Designing a minibinder against a DUF2384 domain-containing protein

A methionine near the end of the target's chain lies against several side chains of the starting binder, at one side of a site rich in aromatic residues. The target is a DUF2384 domain-containing protein from Nocardioides, and the binder has 63 residues. All structures and binding effects here are predicted by computation, and none is measured.

Target sequence: MHPYFAAIGPFYDEQGAAHWLGNITPRELERRRDRHQVLAMQTLDGTWLFPAWQLTPDGHVLLPLLPALRALAGLDRWLAGAWLINGHPALDGQSPRQALSGGADPKWIATLALQDQNSMVS

Starting binder: MPRISEERVREVMKEIGVNPNKEEVVKRVVEVFDEEGLEDSISLVKLVIFKVMMQVIAEKAQQ

The two are predicted to dock like this:
């Protein structure tokens, strides 16, 4: 796996993600994935991957992440993952992931996500 | 011959929702592929576009 992809990980597959989310069914995991309630991306061969860092010990996705996931829903899923883990100039070089873990306002992080998406499209 | 064409870069930019007319991004992506000796794989093209886009955004924010 190229280092650019590895930096978003490590990853669980569908079975691992479902297990850590409280043993939810495959259909429920699919619903959450499609609704952008969990960060997910797909390999070329169709395998779904779920970055492990988003999962909390109590069996949930890190709650502050959810507004950013909704904001990033319009992007390619690998780009959304990359956006979350790369240093950001508005965050003094912290990644959005680091900022959210450190207590940054999730609404503000979601606003940055939308602003960067608008810069990419326009 | 460049390792990736501008046309190929623009094609992938369209696929991922990035404006393919961002000439600076297109040229820098081609340069990165040549300088780093990268292969044209769709996954790698996407990530190089992303990193270049973020560099360009950051540079413009400082002006």

That methionine is the target's Met120. The binder's third helix runs across the site, meeting the target's Tyr4, Phe5, Asp76, Leu79 and Trp83, while the loop after its first helix lies beside Met120. Each trial edits the parent, meaning the best design so far, and is compared with it.

Q: What does Lys22→Pro do, in the binder's loop after the first helix?

A: Predicted affinity is about the same, and the parent stays. Lys22 hydrogen-bonds to the backbone of the target's Ser119 and rests against Met120. Proline keeps no lasting contact, though binder Asn19 now touches the target's Val121. The lysine's contacts therefore seem replaceable.

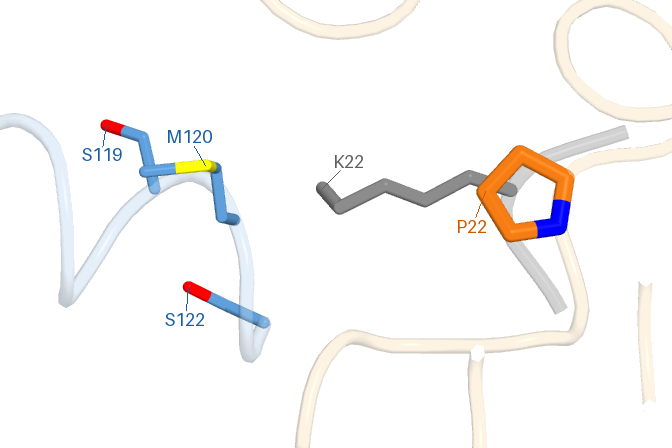
Lys22→Pro near the target's Ser119, Met120 and Ser122, with the old side chain gray, the new one orange and target residues blue. These views use one predicted model apiece and draw its polar contacts as dashes; the text goes by what most predictions agree on, which may be fewer bonds.

Q: How does Phe50→Val fare, in the middle of the third helix?

A: It is predicted to bind worse. The parent's ring nestles among the target's Leu79, Ala82, Trp83, Asn86 and Met120, whereas the variant cannot be placed reliably. Valine is also hydrophobic, but is probably too short to fill this space.

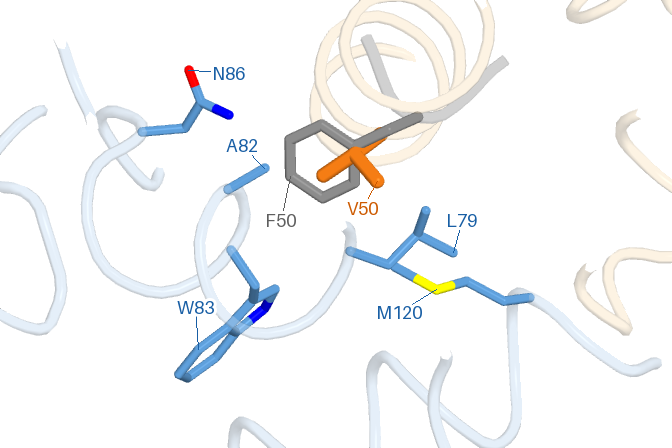
Phe50→Val with the target's Leu79, Ala82, Trp83, Asn86 and Met120.

Q: What about Lys22→Tyr, in the loop?

A: This variant is less likely to bind, by the model, and its position on the target is uncertain. Proline gives up the lysine's contacts with Ser119 and Met120 at no apparent cost, so their loss is a poor explanation. The bulky ring may instead be hard to accommodate.

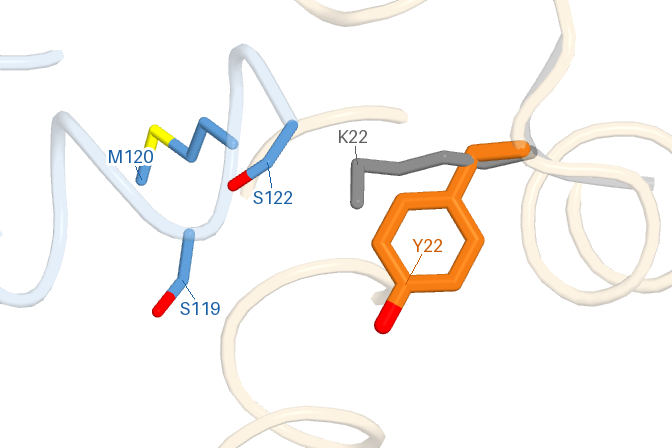
Lys22→Tyr near the target's Ser119, Met120 and Ser122.

Q: What follows from Val18→Gln, earlier in the same loop?

A: Predicted affinity is far lower. Val18 sits against the target's Met120, and no dependable arrangement emerges with glutamine. A polar amide is plausibly a poor partner for methionine, which offers little to replace the hydrogen bonds that the amide makes with water.

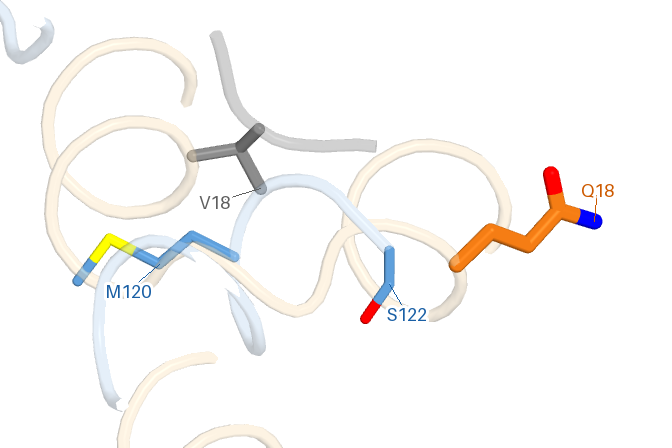
Val18→Gln, laid onto the parent's pose, beside the target's Met120 and Ser122.

Q: How do Leu44→Met and Met54→Gln act together on the third helix?

A: The pair is predicted to bind far worse. In the parent, Leu44 lies against the target's His2 and Tyr4, and Met54 against Trp83 and Asp116. The variant has no trustworthy placement. Greater flexibility at 44 or greater polarity at 54 could be responsible, and the trial cannot separate them.

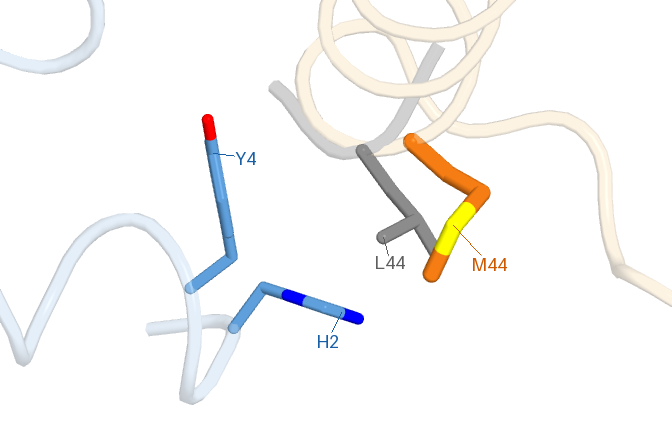
Leu44→Met beside the target's His2 and Tyr4.

Q: What comes of Ile16→Arg in the first helix together with Phe50→Tyr in the third?

A: Predicted affinity is lower. Ile16 touches the target's Asp76 and Leu79, and Phe50 occupies the largely hydrophobic patch around Trp83. Arginine might pair with Asp76 in principle, but the model settles on no clear complex. Each edit brings a polar group to a nonpolar contact, so either could be the cause.

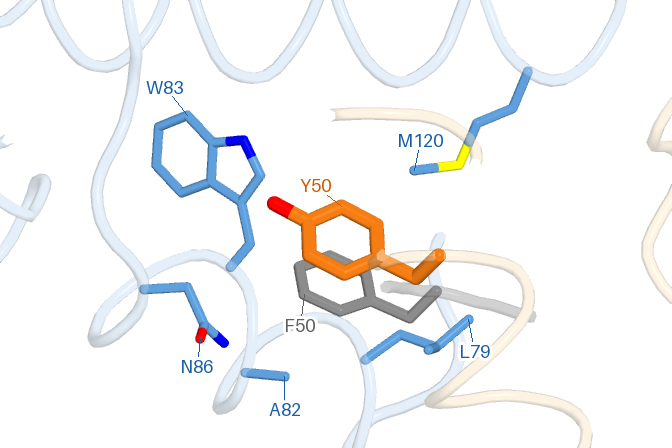
Phe50→Tyr among the target's Leu79, Ala82, Trp83, Asn86 and Met120.

Q: What happens with Ser41→Ile, just before the third helix, and Ile57→Met, toward its far end?

A: This design is more likely to bind, by the model, and becomes the parent. Neither residue at 41 holds a contact with the target. Ile57 touches the target's Ser119, while the longer methionine also reaches Asp116. Elsewhere, binder Ser43 meets the target's Trp78, and binder Leu47 meets Ile8. The helix may sit more snugly, but neither edit can take the credit alone.

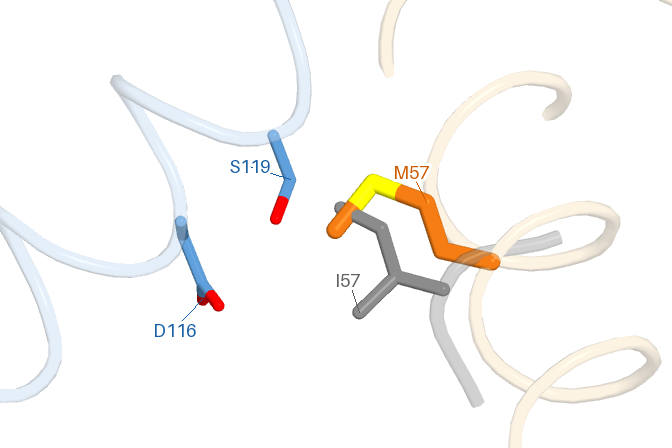
Ile57→Met beside the target's Asp116 and Ser119.

Q: What is the effect of Gly17→Glu, just after the first helix?

A: The variant is predicted to bind far worse. Gly17 only grazes the target's Met120 and Val121, and the variant's placement is uncertain, so contacts do not explain the drop. Glycine allows backbone angles that other residues resist, and the loop may need them to turn.

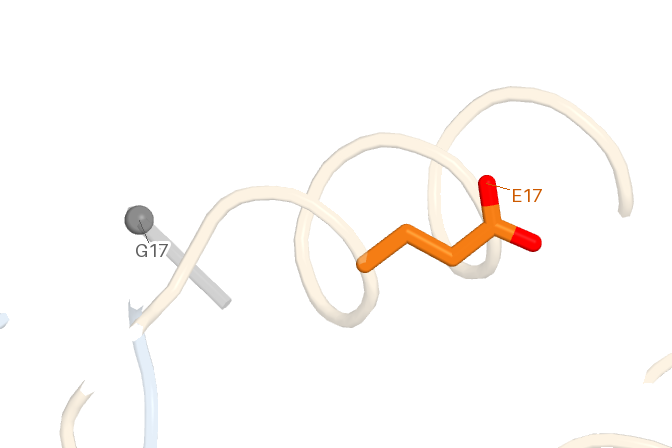
Gly17→Glu, laid onto the parent's pose, with no target residue close enough to be drawn.

Q: How does the third helix take Lys46→Val combined with Phe50→Tyr?

A: Predicted affinity is far lower, with no reliable picture of the complex. Lys46 lies against the target's Asp76 and Leu79 and forms a salt bridge with Asp76, which valine cannot do. Tyrosine adds a hydroxyl to the ring that sits by Trp83. Both designs carrying Tyr50 lose ground, but each has a second edit, so its own effect is unknown.

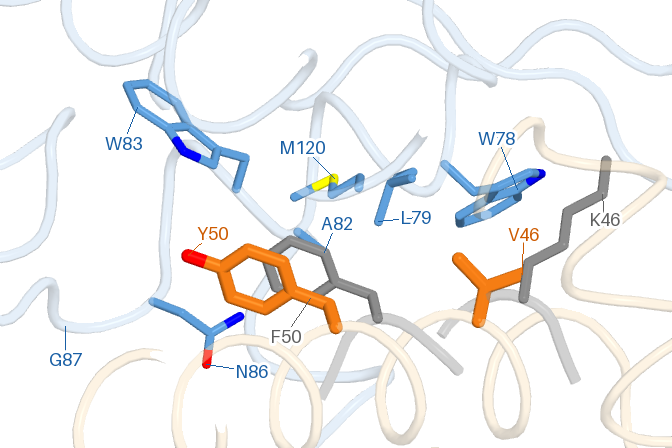
Lys46→Val and Phe50→Tyr with nearby target residues including Trp78, Leu79, Trp83 and Met120.

Q: What does Leu44→Val do, near the start of the third helix?

A: It is far less likely to bind, by the model. Leu44 in this parent touches the target's His2, Tyr4 and Phe5, while the valine variant finds no convincing fit. Valine is shorter and less suited to helices. Since the design with methionine here also fares badly, leucine's particular shape may matter, although that design has another edit.

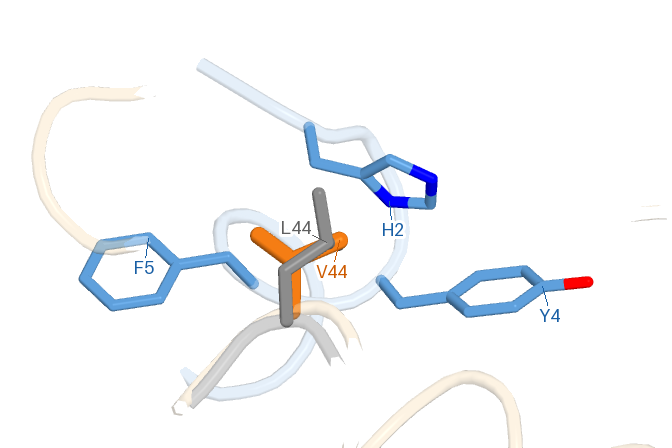
Leu44→Val beside the target's His2, Tyr4 and Phe5.

Q: And Glu36→Leu, in the second helix?

A: It is predicted to bind worse. Glu36 hydrogen-bonds to the target's Tyr4, which leucine merely brushes. A new hydrogen bond from binder Lys51 to the target's Asn86 does not appear to compensate. The tyrosine's hydroxyl probably favors a polar partner here.

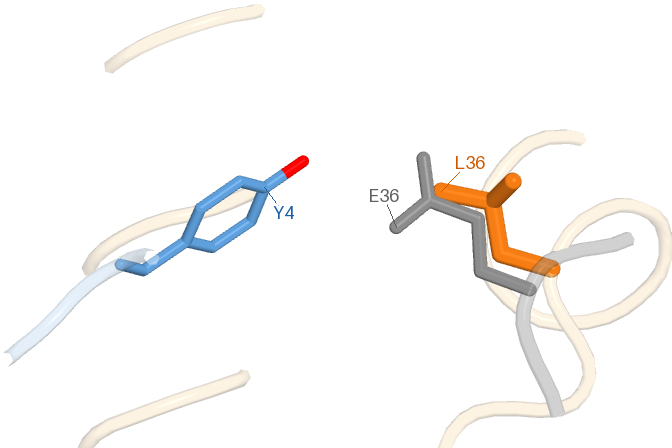
Glu36→Leu beside the target's Tyr4.

Q: What results from Ile16→Met, in the first helix?

A: Predicted affinity is essentially unchanged, so the parent stays. Isoleucine touches the target's Asp76 and Leu79, while methionine only skims Leu79. Binder Ala58 gains the target's Pro89, but binder Ser43, Lys46 and Leu47 lose packing against Trp78, Asp76 and Ile8, respectively. This position seems to tolerate another hydrophobic side chain.

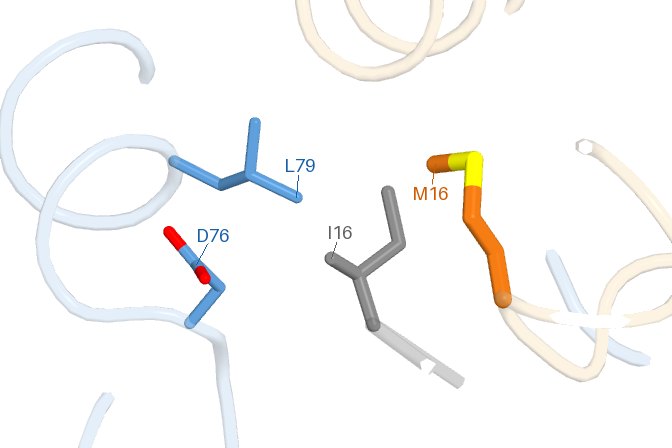
Ile16→Met near the target's Asp76 and Leu79.

Q: How does Val48→Met fare in the third helix?

A: It is about as likely to bind as the parent, by the model, and is not kept. Both side chains rest on the target's Tyr4. Binder Phe50, Met54 and Ala58 gain the target's Leu75, Asp116 and Pro89, respectively, while binder Ile16 and Ser43 lose contacts. The extra length seems to rearrange the packing without improving it.

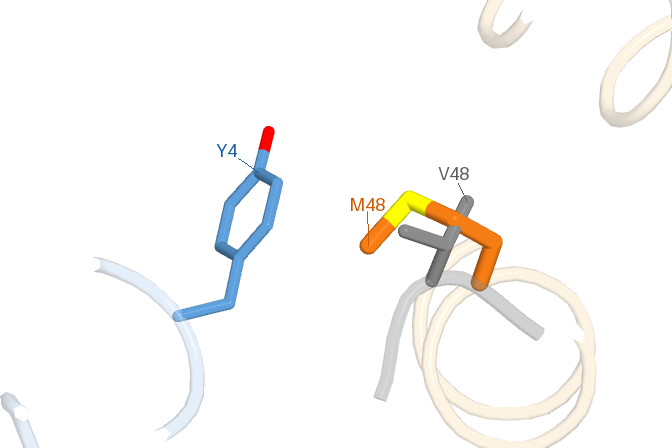
Val48→Met against the target's Tyr4.

Q: What happens with Val18→Leu, in the loop after the first helix?

A: The design is predicted to bind far better and becomes the parent. Val18 in the preceding parent hardly reaches the target's Met120, whereas leucine settles against both Met120 and Val121. Binder Met57 trades Asp116 for Met120, and binder Lys46 gains Trp78, although binder Asn19 loses its backbone hydrogen bond with Met120. Set beside the glutamine result, this suggests that the site rewards extra reach when it is nonpolar.

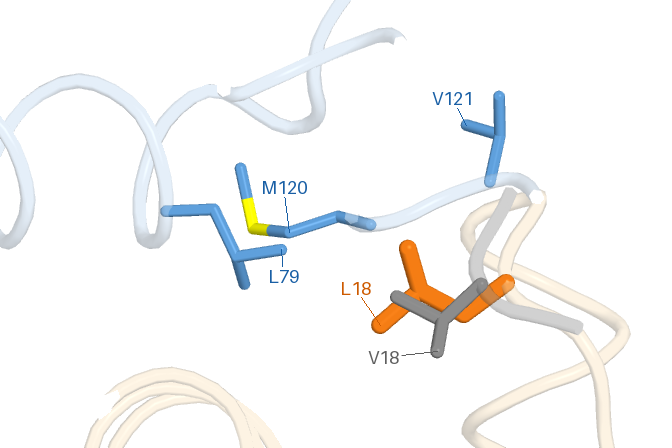
Val18→Leu with the target's Leu79, Met120 and Val121.

Q: What does Ser43→Asp do, near the start of the third helix?

A: Predicted affinity is higher, and the edit joins the parent. Aspartate keeps serine's contacts with the target's Phe5 and Trp78 and adds a hydrogen bond to Trp78. A carboxylate is a good acceptor for tryptophan's ring NH, which may explain the gain. Binder Met57 also regains Asp116, while binder Lys46 leaves Trp78.

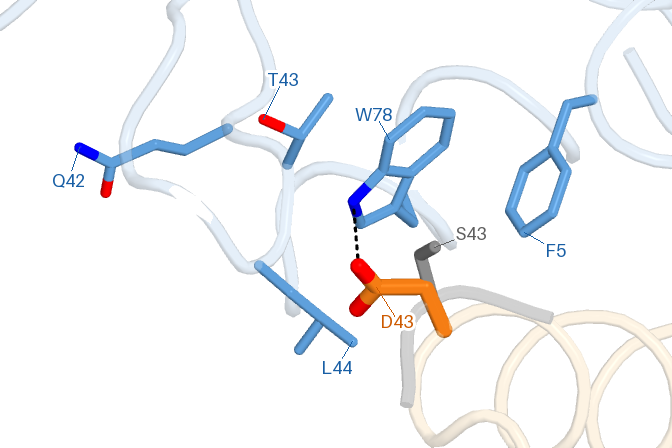
Ser43→Asp with the target's Phe5, Gln42, Thr43, Leu44 and Trp78.

Q: What about Met53→Phe, farther along that helix?

A: It is predicted to bind about equally well, and the parent stays. Methionine touches the target's Met120, and the ring adds Ser119. Binder Lys22 also gains Met120, but binder Phe50 loses Asn86 and Met120, binder Leu38 loses His2, and binder Asp43 comes near the like-charged Asp76. The gains and losses may simply cancel.

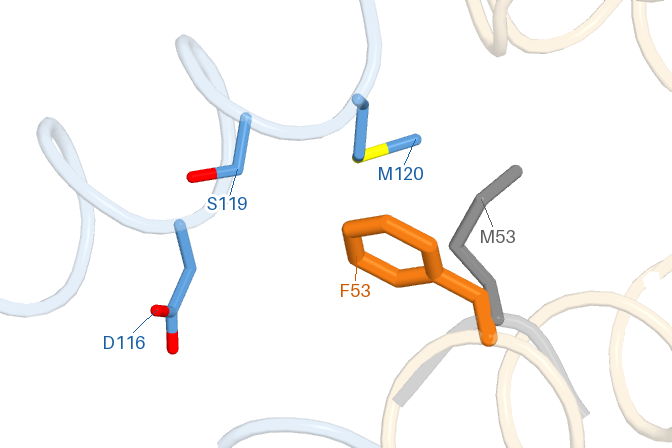
Met53→Phe beside the target's Asp116, Ser119 and Met120.

Q: How do Leu18→Phe in the loop and Lys46→His in the third helix work together?

A: The pair is far less likely to bind, by the model. Leu18 rests on the target's Met120, and phenylalanine extends to Leu75 and Leu79 as well. Histidine, shorter and mostly uncharged, loses the salt bridge and scarcely meets Asp76 or Leu79. Binder Lys22 and Met54 gain contacts, while binder Ile16 and Ile42 lose theirs. The missing charge, crowding by the ring, or both could be responsible.

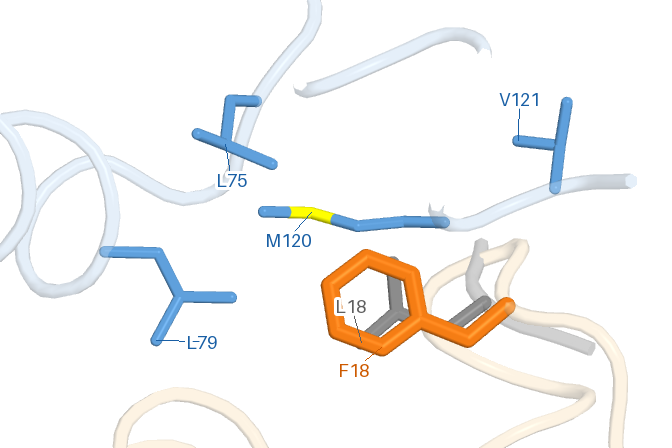
Leu18→Phe among the target's Leu75, Leu79, Met120 and Val121.

The best design carries Val18→Leu, Ser41→Ile, Ser43→Asp and Ile57→Met. It is predicted to bind far better than the starting binder, and its interface is modelled with confidence.

Final binder: MPRISEERVREVMKEIGLNPNKEEVVKRVVEVFDEEGLEDIIDLVKLVIFKVMMQVMAEKAQQ

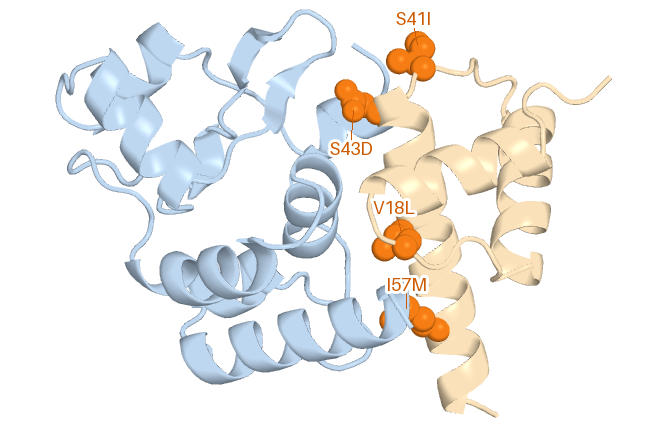
The whole final complex, with the target pale blue, the binder pale orange and the side chains that differ from the start as orange spheres.

The predictions favor hydrophobic side chains fitted to their spaces. On the binder, that means leucine at 18 against the target's Met120, phenylalanine at 50 among Leu79, Ala82 and Trp83, and leucine at 44 against His2, Tyr4 and Phe5. Binder Leu47 and Met57 extend this surface, though the first is untested and the second arrives only with Ile41. Positions 16, 48 and 53 each tolerate another hydrophobic residue without predicted gain.

Around that core, the model favors polar partners: binder Asp43 for the target's Trp78, Glu36 for Tyr4, and probably Lys46 for Asp76, although Lys46 is only ever replaced alongside another edit. The predictions argue against shrinking binder positions 44 or 50 to valine, placing glutamine at 18, tyrosine at 22 or leucine at 36, and swapping the loop's Gly17 for glutamate.